# A nanobody against a bacterial PilZ domain protein

The starting design is a nanobody that meets its target, a bacterial PilZ domain-containing protein, with all three CDR loops.

Target: MTEERRREIRPESLNLLDYLVVDKEGKQGEYSMGRTINVSEGGVLIETHLPLALGQQVMLTMGLKDELVDVMGRVVHTKTVAERHQSGIEFFHVAQYDKKAISHYVKAFHKLYPETRNQPLY

Starting design: EVQLLESGGGLVQPGGSLRLSCAASGRTSSLFSMGWFRQAPGKGREFVATIRVIGGVTYYGDSVKGRFTISRDNSKNTAYLQMNSLRAEDTAVYYCAAAEKYSSDRYSEESYDYWGQGTQVTVSS

A model of the two together, with the target as the first chain:
């Protein structure tokens, strides 16, 4: 009998994710961390130390810590205020087997930050 | 070009454990992922596990989730498959595989560019 997993989700652990810049040929580039500002089934708004460019492809490592998945996305929105760089990233080609992990993450994020529910990503 | 060499296969009792190793050599700095497939007699290759070189994110086939653990030692360019709670249906030739680039279908053998020669794992009472 599997014991139900219970976990206290802290803001910084739930809203930290890795990203890997991937060029259009699939080659790996810069790898760093970002902060999830908001998330949906189809995209994420992240804050990074270095700016991302419109059209740039990035692979995001996201999810609850025992359900991490890699999701490919494209930067469709950017904003920089006071050296904080925010990027809206639209997911593409989300495999069916990754959708459950993404949905769990989205639900957990909005439970912890209910003010983000029903807000546009960007 | 990358060469892959598996080791650690053998005969084990049901419920036992075995650790496979896959050493990569050649132009390994460009590898995106390393993983394992297996092929039982009369069957096609089945995805077992993969690990992303950068970041170490892991994925498992449903039949091995919770029992097998993939890991990697970056300094040795070596991937490991720790197989616990082995069952008769785990009997197969295990193949190491490596990919040079991202693929949205990590479970497909077509997404992997390099293959080892295979190592036999036999689980028999």
């Amino acid at each position: 009998m599997t014991e139900e997993r219970r976990r206290e989700i802290r803001p910084e652990s739930l809203n930290l994710l890795d990203y890997l810049v991937v060029d259009k040929e699939g080659k790996q580039g810069e790898y760093s961390m970002g902060r999830t500002i908001n998330v949906s089934e189809g995209g994420v708004l992240i804050e990074t130390h270095l700016p991302l460019a419109l059209g740039q492809q990035v692979m995001l490592t996201m999810g609850l810590k025992d359900e991490l998945v890699d999701v490919m996305g494209r930067v469709v929105h950017t904003k920089t205020v006071a050296e904080r760089h925010q990027s809206g990233i639209e997911f593409f080609h989300v495999a069916q087997y990754d959708k459950k992990a993404i949905s769990h993450y989205v639900k957990a994020f909005h439970k912890l930050y209910p003010e983000t529910r029903n807000q546009p990503l960007y | 070009e990358v060469q892959l060499l598996e080791s650690g296969g053998g005969l084990v009792q049901p419920g036992g454990s075995l650790r496979l190793s896959c050493a990569a050599s050649g132009r390994t700095s460009s590898l995106f992922s390393m993983g394992w497939f297996r092929q039982a007699p009369g069957k096609g290759r089945e995805f077992v596990a993969t690990i992303r070189v950068i970041g170490g994110v892991t994925y498992y086939g449903d039949s091995v989730k919770g029992r097998f653990t993939i890991s990697r030692d970056n300094s040795k360019n070596t991937a490991y498959l720790q197989m616990n709670s082995l069952r008769a249906e785990d009997t197969a030739v295990y193949y190491c595989a490596a990919a040079e680039k991202y693929s949205s279908d990590r479970y497909s053998e077509e997404s992997y560019d390099y293959w080892g020669q295979g190592t036999q794992v036999t689980v028999s009472s």

Numbering runs sequentially along each chain, without an antibody scheme. In CDR1, binder L31 and F32 meet target Q28, and F32 also rests on M59. In CDR2, R52 forms a salt bridge with target D70, which Y59 also hydrogen bonds. In CDR3, Y102 lies against target M59 and M72, while S104, R106 and Y107 reach the helix bearing Y97 and D98.

Plausible as they may seem, all structures and binding effects here are computed, not measured.

## Around the target's strands

What would you expect from S104V in the binder's CDR3?

Prediction: Expect roughly unchanged binding. Serine's backbone hydrogen bond to target Y97 gives way to valine packing against H93 and A95. The exchange appears even, and serine stays.

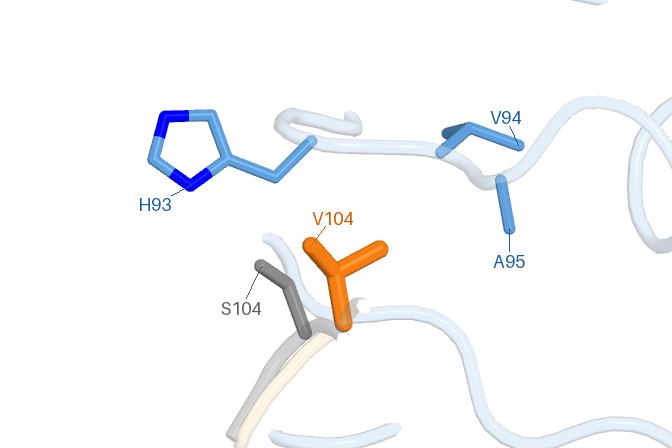
S104V beside target H93, V94 and A95, with the old side chain gray, the new one orange and target residues blue. Only one of the repeated predictions is pictured each time, with dashes for its possible hydrogen bonds; the text follows the consensus of the predictions, so the two can differ.

Which way does affinity move with Y59D in CDR2?

Prediction: It stays about level. Tyrosine rests on target V69 and hydrogen bonds to D70, whereas aspartate only grazes Y97. Binder S104 also loses its bond to Y97, but Y102 gains a backbone bond with target G26, which may compensate. The edit is not kept.

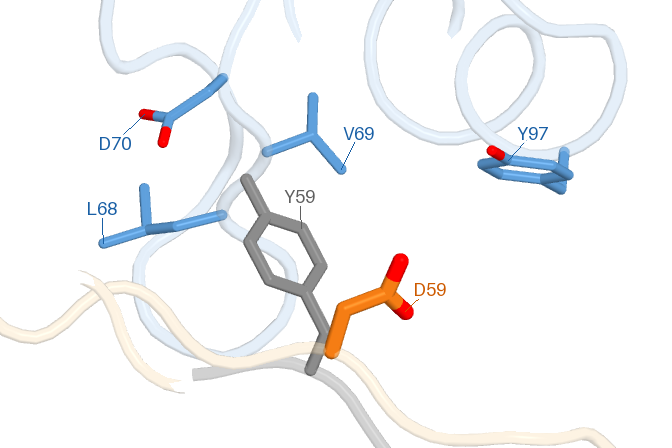
Y59D with target L68, V69, D70 and Y97.

Does the F32L design, edited in CDR1, bind more tightly than the running best?

Prediction: No, far less tightly. Phenylalanine lies against target Q28 and M59, and with leucine the binder finds no reliable placement. The broad, flat ring may provide support that a smaller, branched side chain cannot.

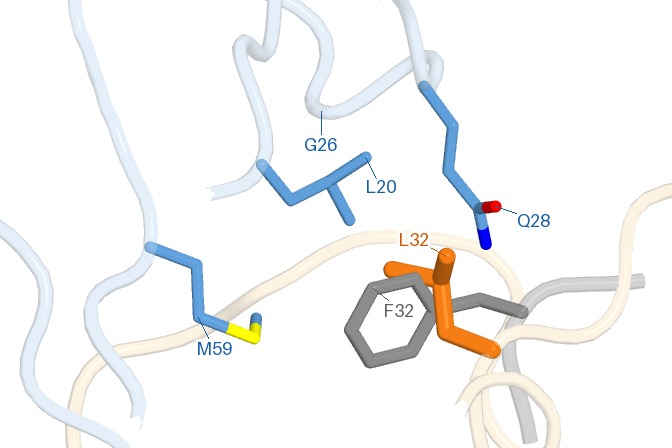
F32L with target L20, G26, Q28 and M59.

## The flanks of CDR3

Does the K101R design bind less well than the running best?

Prediction: No, it binds better. Lysine only brushes target E25 and G26, while arginine hydrogen bonds to the E25 backbone and rests on G26. Binder Y102 also settles against G26 with a backbone bond. Arginine's longer reach plausibly secures this loop, outweighing lost bonds from binder Y59 to D70 and S104 to Y97. K101R is carried forward.

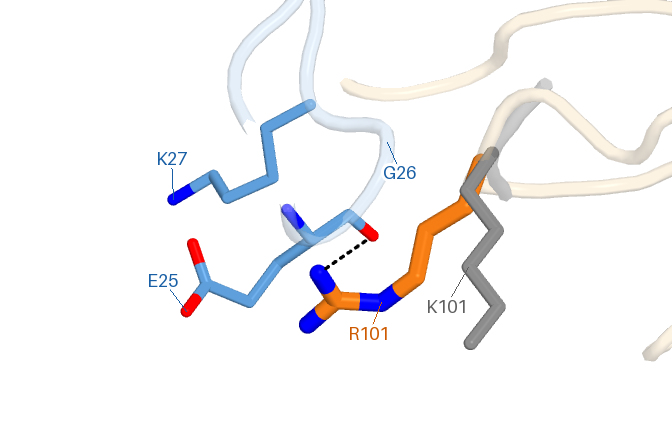
K101R with target E25, G26 and K27.

What would you expect from Y107M?

Prediction: Expect stronger binding, probably. Both side chains lie against target Y97, but binder Y59 now also reaches Y97 and hydrogen bonds to D98. Flexible methionine may let the binder sit more comfortably against the helix. This becomes the running best.

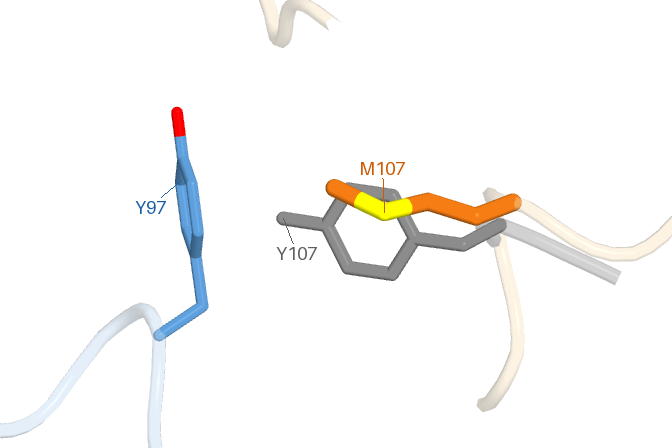
Y107M with target Y97.

## CDR1, CDR2 and the nonpolar patch

Where does affinity go with F32I in CDR1 and G56R in CDR2 together?

Prediction: Downward. Isoleucine loses phenylalanine's contact with target M59 and scarcely reaches Q28, while position 56 has no lasting contact either way. The binder shifts, L31 loses its bond to Q28, and R52 loses packing. Losing the ring is a likely cause, given F32L, though G56R may contribute. Neither is kept.

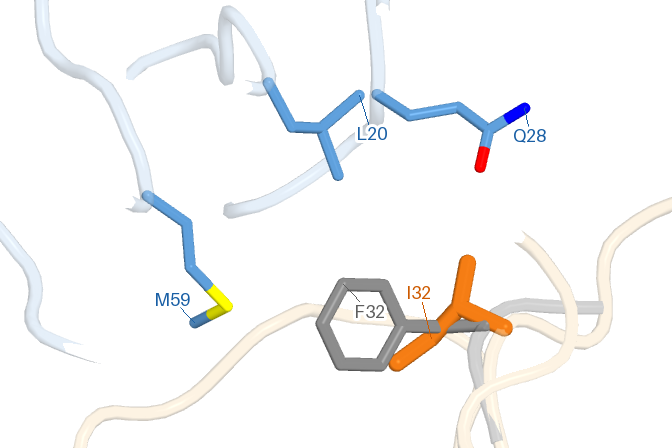
F32I with target L20, Q28 and M59.

Do L31I in CDR1 and R52P in CDR2 make the design bind more tightly?

Prediction: No, much less tightly. Position 31 keeps its backbone bond to target Q28. Arginine, however, packs against L20, M59 and D70, bonds to T61 and pairs with D70's charge, whereas proline only skims D70. The binder shifts. Proline, uncharged and unable to donate a hydrogen bond, is the likelier culprit in this discarded pair.

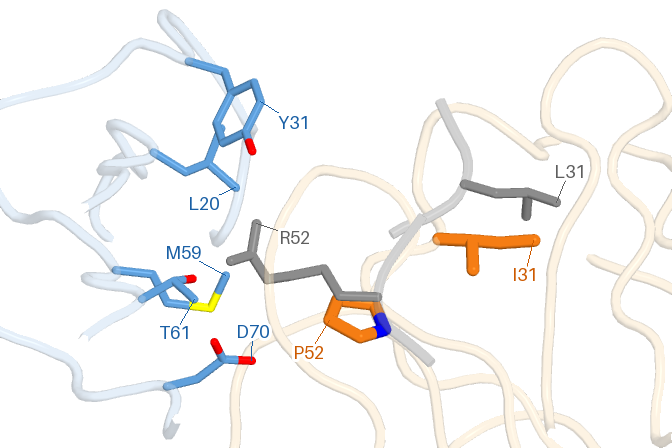
R52P and L31I, with target L20, Y31, M59, T61 and D70.

Does R52K alone bind less well than the running best?

Prediction: Yes, less well. Lysine preserves the salt bridge to target D70 and the packing on M59 and D70, but loses the T61 hydrogen bond and the L20 contact. Charge alone seems insufficient, and arginine stays.

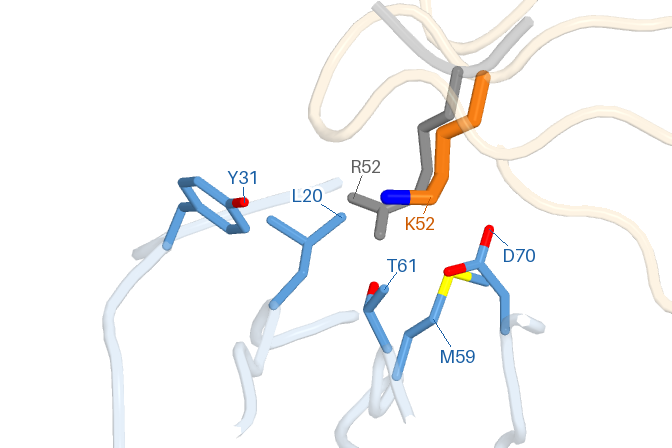
R52K with target L20, Y31, M59, T61 and D70.

What would you expect from I54L in CDR2 with Y102I in CDR3?

Prediction: Expect tighter binding. Position 54 still rests on target Y31. Isoleucine at 102 retains tyrosine's contacts with V22, M59 and M72 and its backbone bond with G26, trading packing on G26 for L20, K27 and Q28. The binder shifts, bringing F32 onto target L20 and Y59 onto L68. A compact hydrophobic side chain may nestle better into this largely nonpolar patch, though neither edit is tested alone. Both are carried forward.

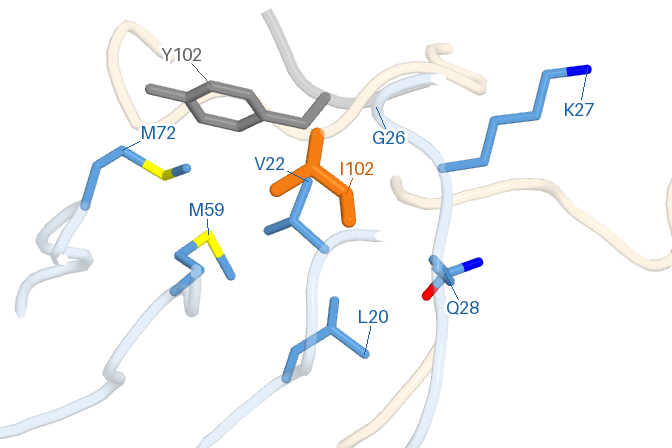
Y102I with target L20, V22, G26, K27, Q28, M59 and M72.

Which way does affinity move with V57P and Y59T, both in CDR2?

Prediction: Sharply downward. Proline keeps valine's contact with target L68 and trades T61 for D70. Threonine loses tyrosine's hold on L68, V69 and D70, and binder D105 lets go of H93. Since Y59D was tolerated earlier, losing tyrosine need not be the whole explanation, and proline may also strain the loop. Neither is kept.

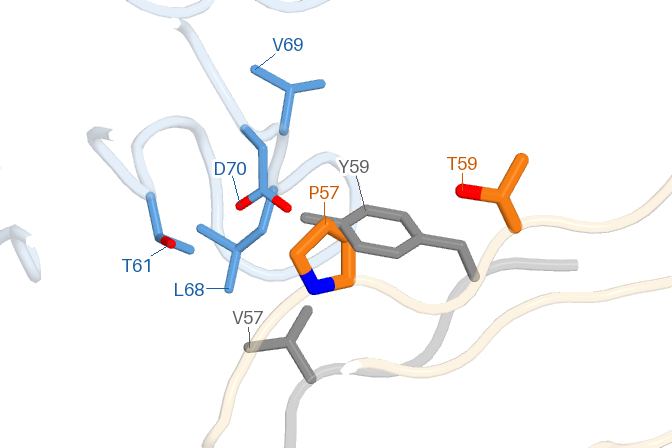
V57P and Y59T with target T61, L68, V69 and D70.

## CDR3 and the stretch from H93 to D98

Does the S103Q design bind more tightly than the running best?

Prediction: No, less tightly. Serine just grazes target M59, and glutamine finds no stable partner. Binder D105 gains a bond to Y97, but E100 loses its salt bridge to target K27, and I102 and S104 lose some packing. The larger side chain may disturb the loop, so serine stays.

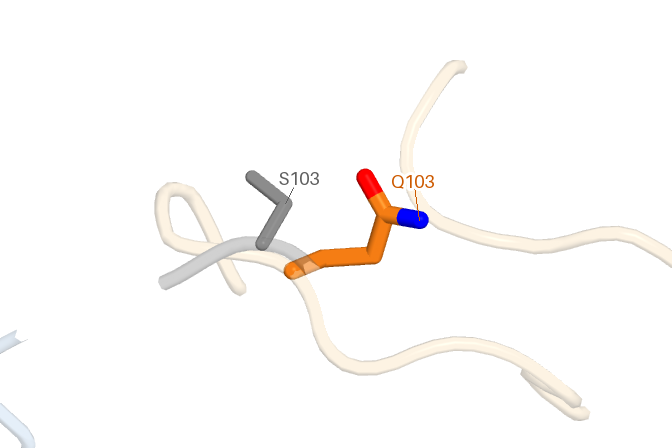
S103Q, with no target residue close enough to be drawn.

Does the D105A design bind less well?

Prediction: Yes, far less well. Aspartate rests against target H93 and hydrogen bonds to it, while alanine only brushes Y97. Binder M107 loses its backbone bond to Y97 as S104 gains one. A carboxylate facing the histidine seems to anchor this part of CDR3, and it stays.

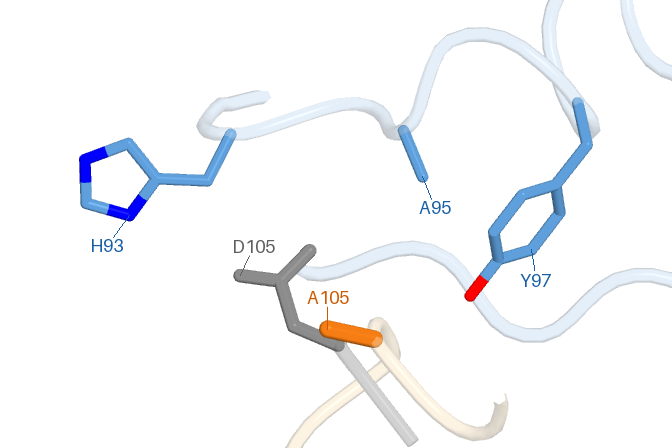
D105A with target H93, A95 and Y97.

What would you expect from R106K?

Prediction: Expect weaker binding, likely. Lysine retains the salt bridge with target D98, but loses arginine's packing and backbone bond with Y97. Binder D105 also leaves H93 for Y97. Arginine's flat guanidinium group may suit the aromatic ring better, and it remains.

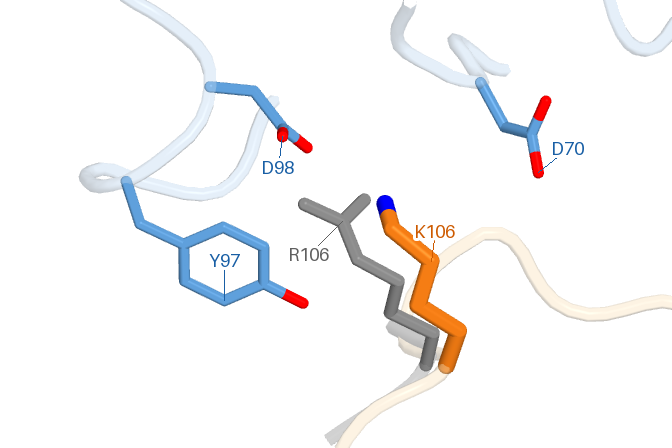
R106K with target D70, Y97 and D98.

Where does affinity go with F32L in CDR1 and R106I in CDR3?

Prediction: Steeply downward. Phenylalanine covers target L20, Q28 and M59, and arginine holds Y97 and D98. With both replaced, no dependable bound arrangement emerges. F32L did this alone on the starting design, so the cost of R106I is unknown. Both are dropped.

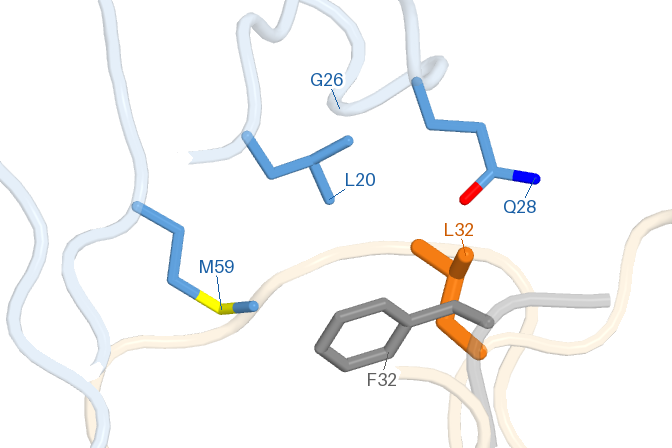
F32L with target L20, G26, Q28 and M59.

Do R52K in CDR2 and D105E in CDR3 together bind more tightly than the running best?

Prediction: Yes, more tightly. This time lysine keeps both the target T61 hydrogen bond and the D70 salt bridge, trading packing on M59 for D70. Glutamate holds H93 as aspartate does and also reaches A95, although binder S30 and F32 lose contacts with Q28. Glutamate's extra length may help, but R52K was tested alone only on an earlier design, so the credit cannot be divided. Both are kept.

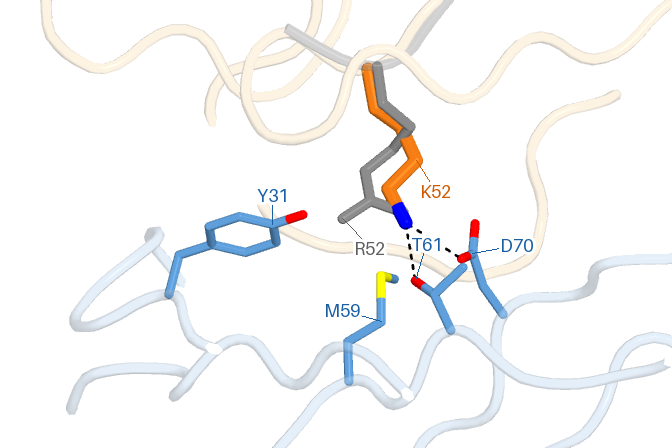
R52K with target Y31, M59, T61 and D70.

## The whole interface

The best design overall carries R52K, I54L, K101R, Y102I, D105E and Y107M. It is predicted to bind far better than the start, with a confidently modelled interface.

Final design: EVQLLESGGGLVQPGGSLRLSCAASGRTSSLFSMGWFRQAPGKGREFVATIKVLGGVTYYGDSVKGRFTISRDNSKNTAYLQMNSLRAEDTAVYYCAAAERISSERMSEESYDYWGQGTQVTVSS

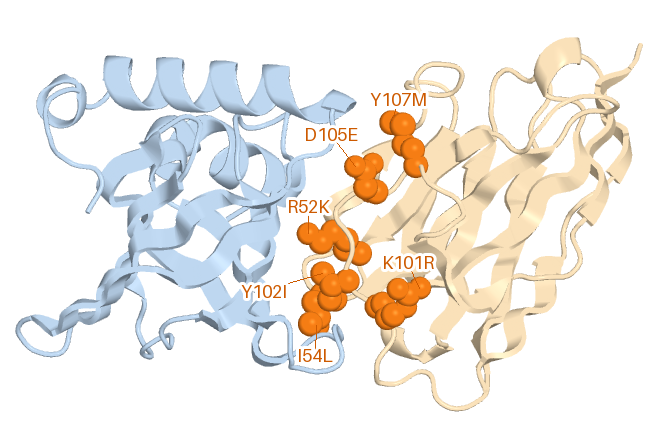
The final complex, with the target pale blue, the binder pale orange and side chains that differ from the start as orange spheres.

The predictions favor hydrophobic cover for the target's strands: phenylalanine at binder position 32 over L20 and M59, and isoleucine at 102 across L20, V22, M59 and M72, its backbone bonded to G26. In CDR2, L54 rests on target Y31, and V57 and Y59 on L68.

Around this patch, they favor matched polar partners. Binder position 52 needs a positive side chain that reaches both D70 and T61. Position 105 needs a carboxylate for H93, and 106 suits arginine, which engages both Y97 and D98. Methionine is preferred to tyrosine at 107 and arginine to lysine at 101, while binder E100 pairs with target K27.

They disfavor replacing the ring at 32 with a branched side chain, stripping 105 to alanine, enlarging 103 to glutamine and using lysine at 106. Both designs with a new proline in CDR2 also fare poorly, though each carries another edit.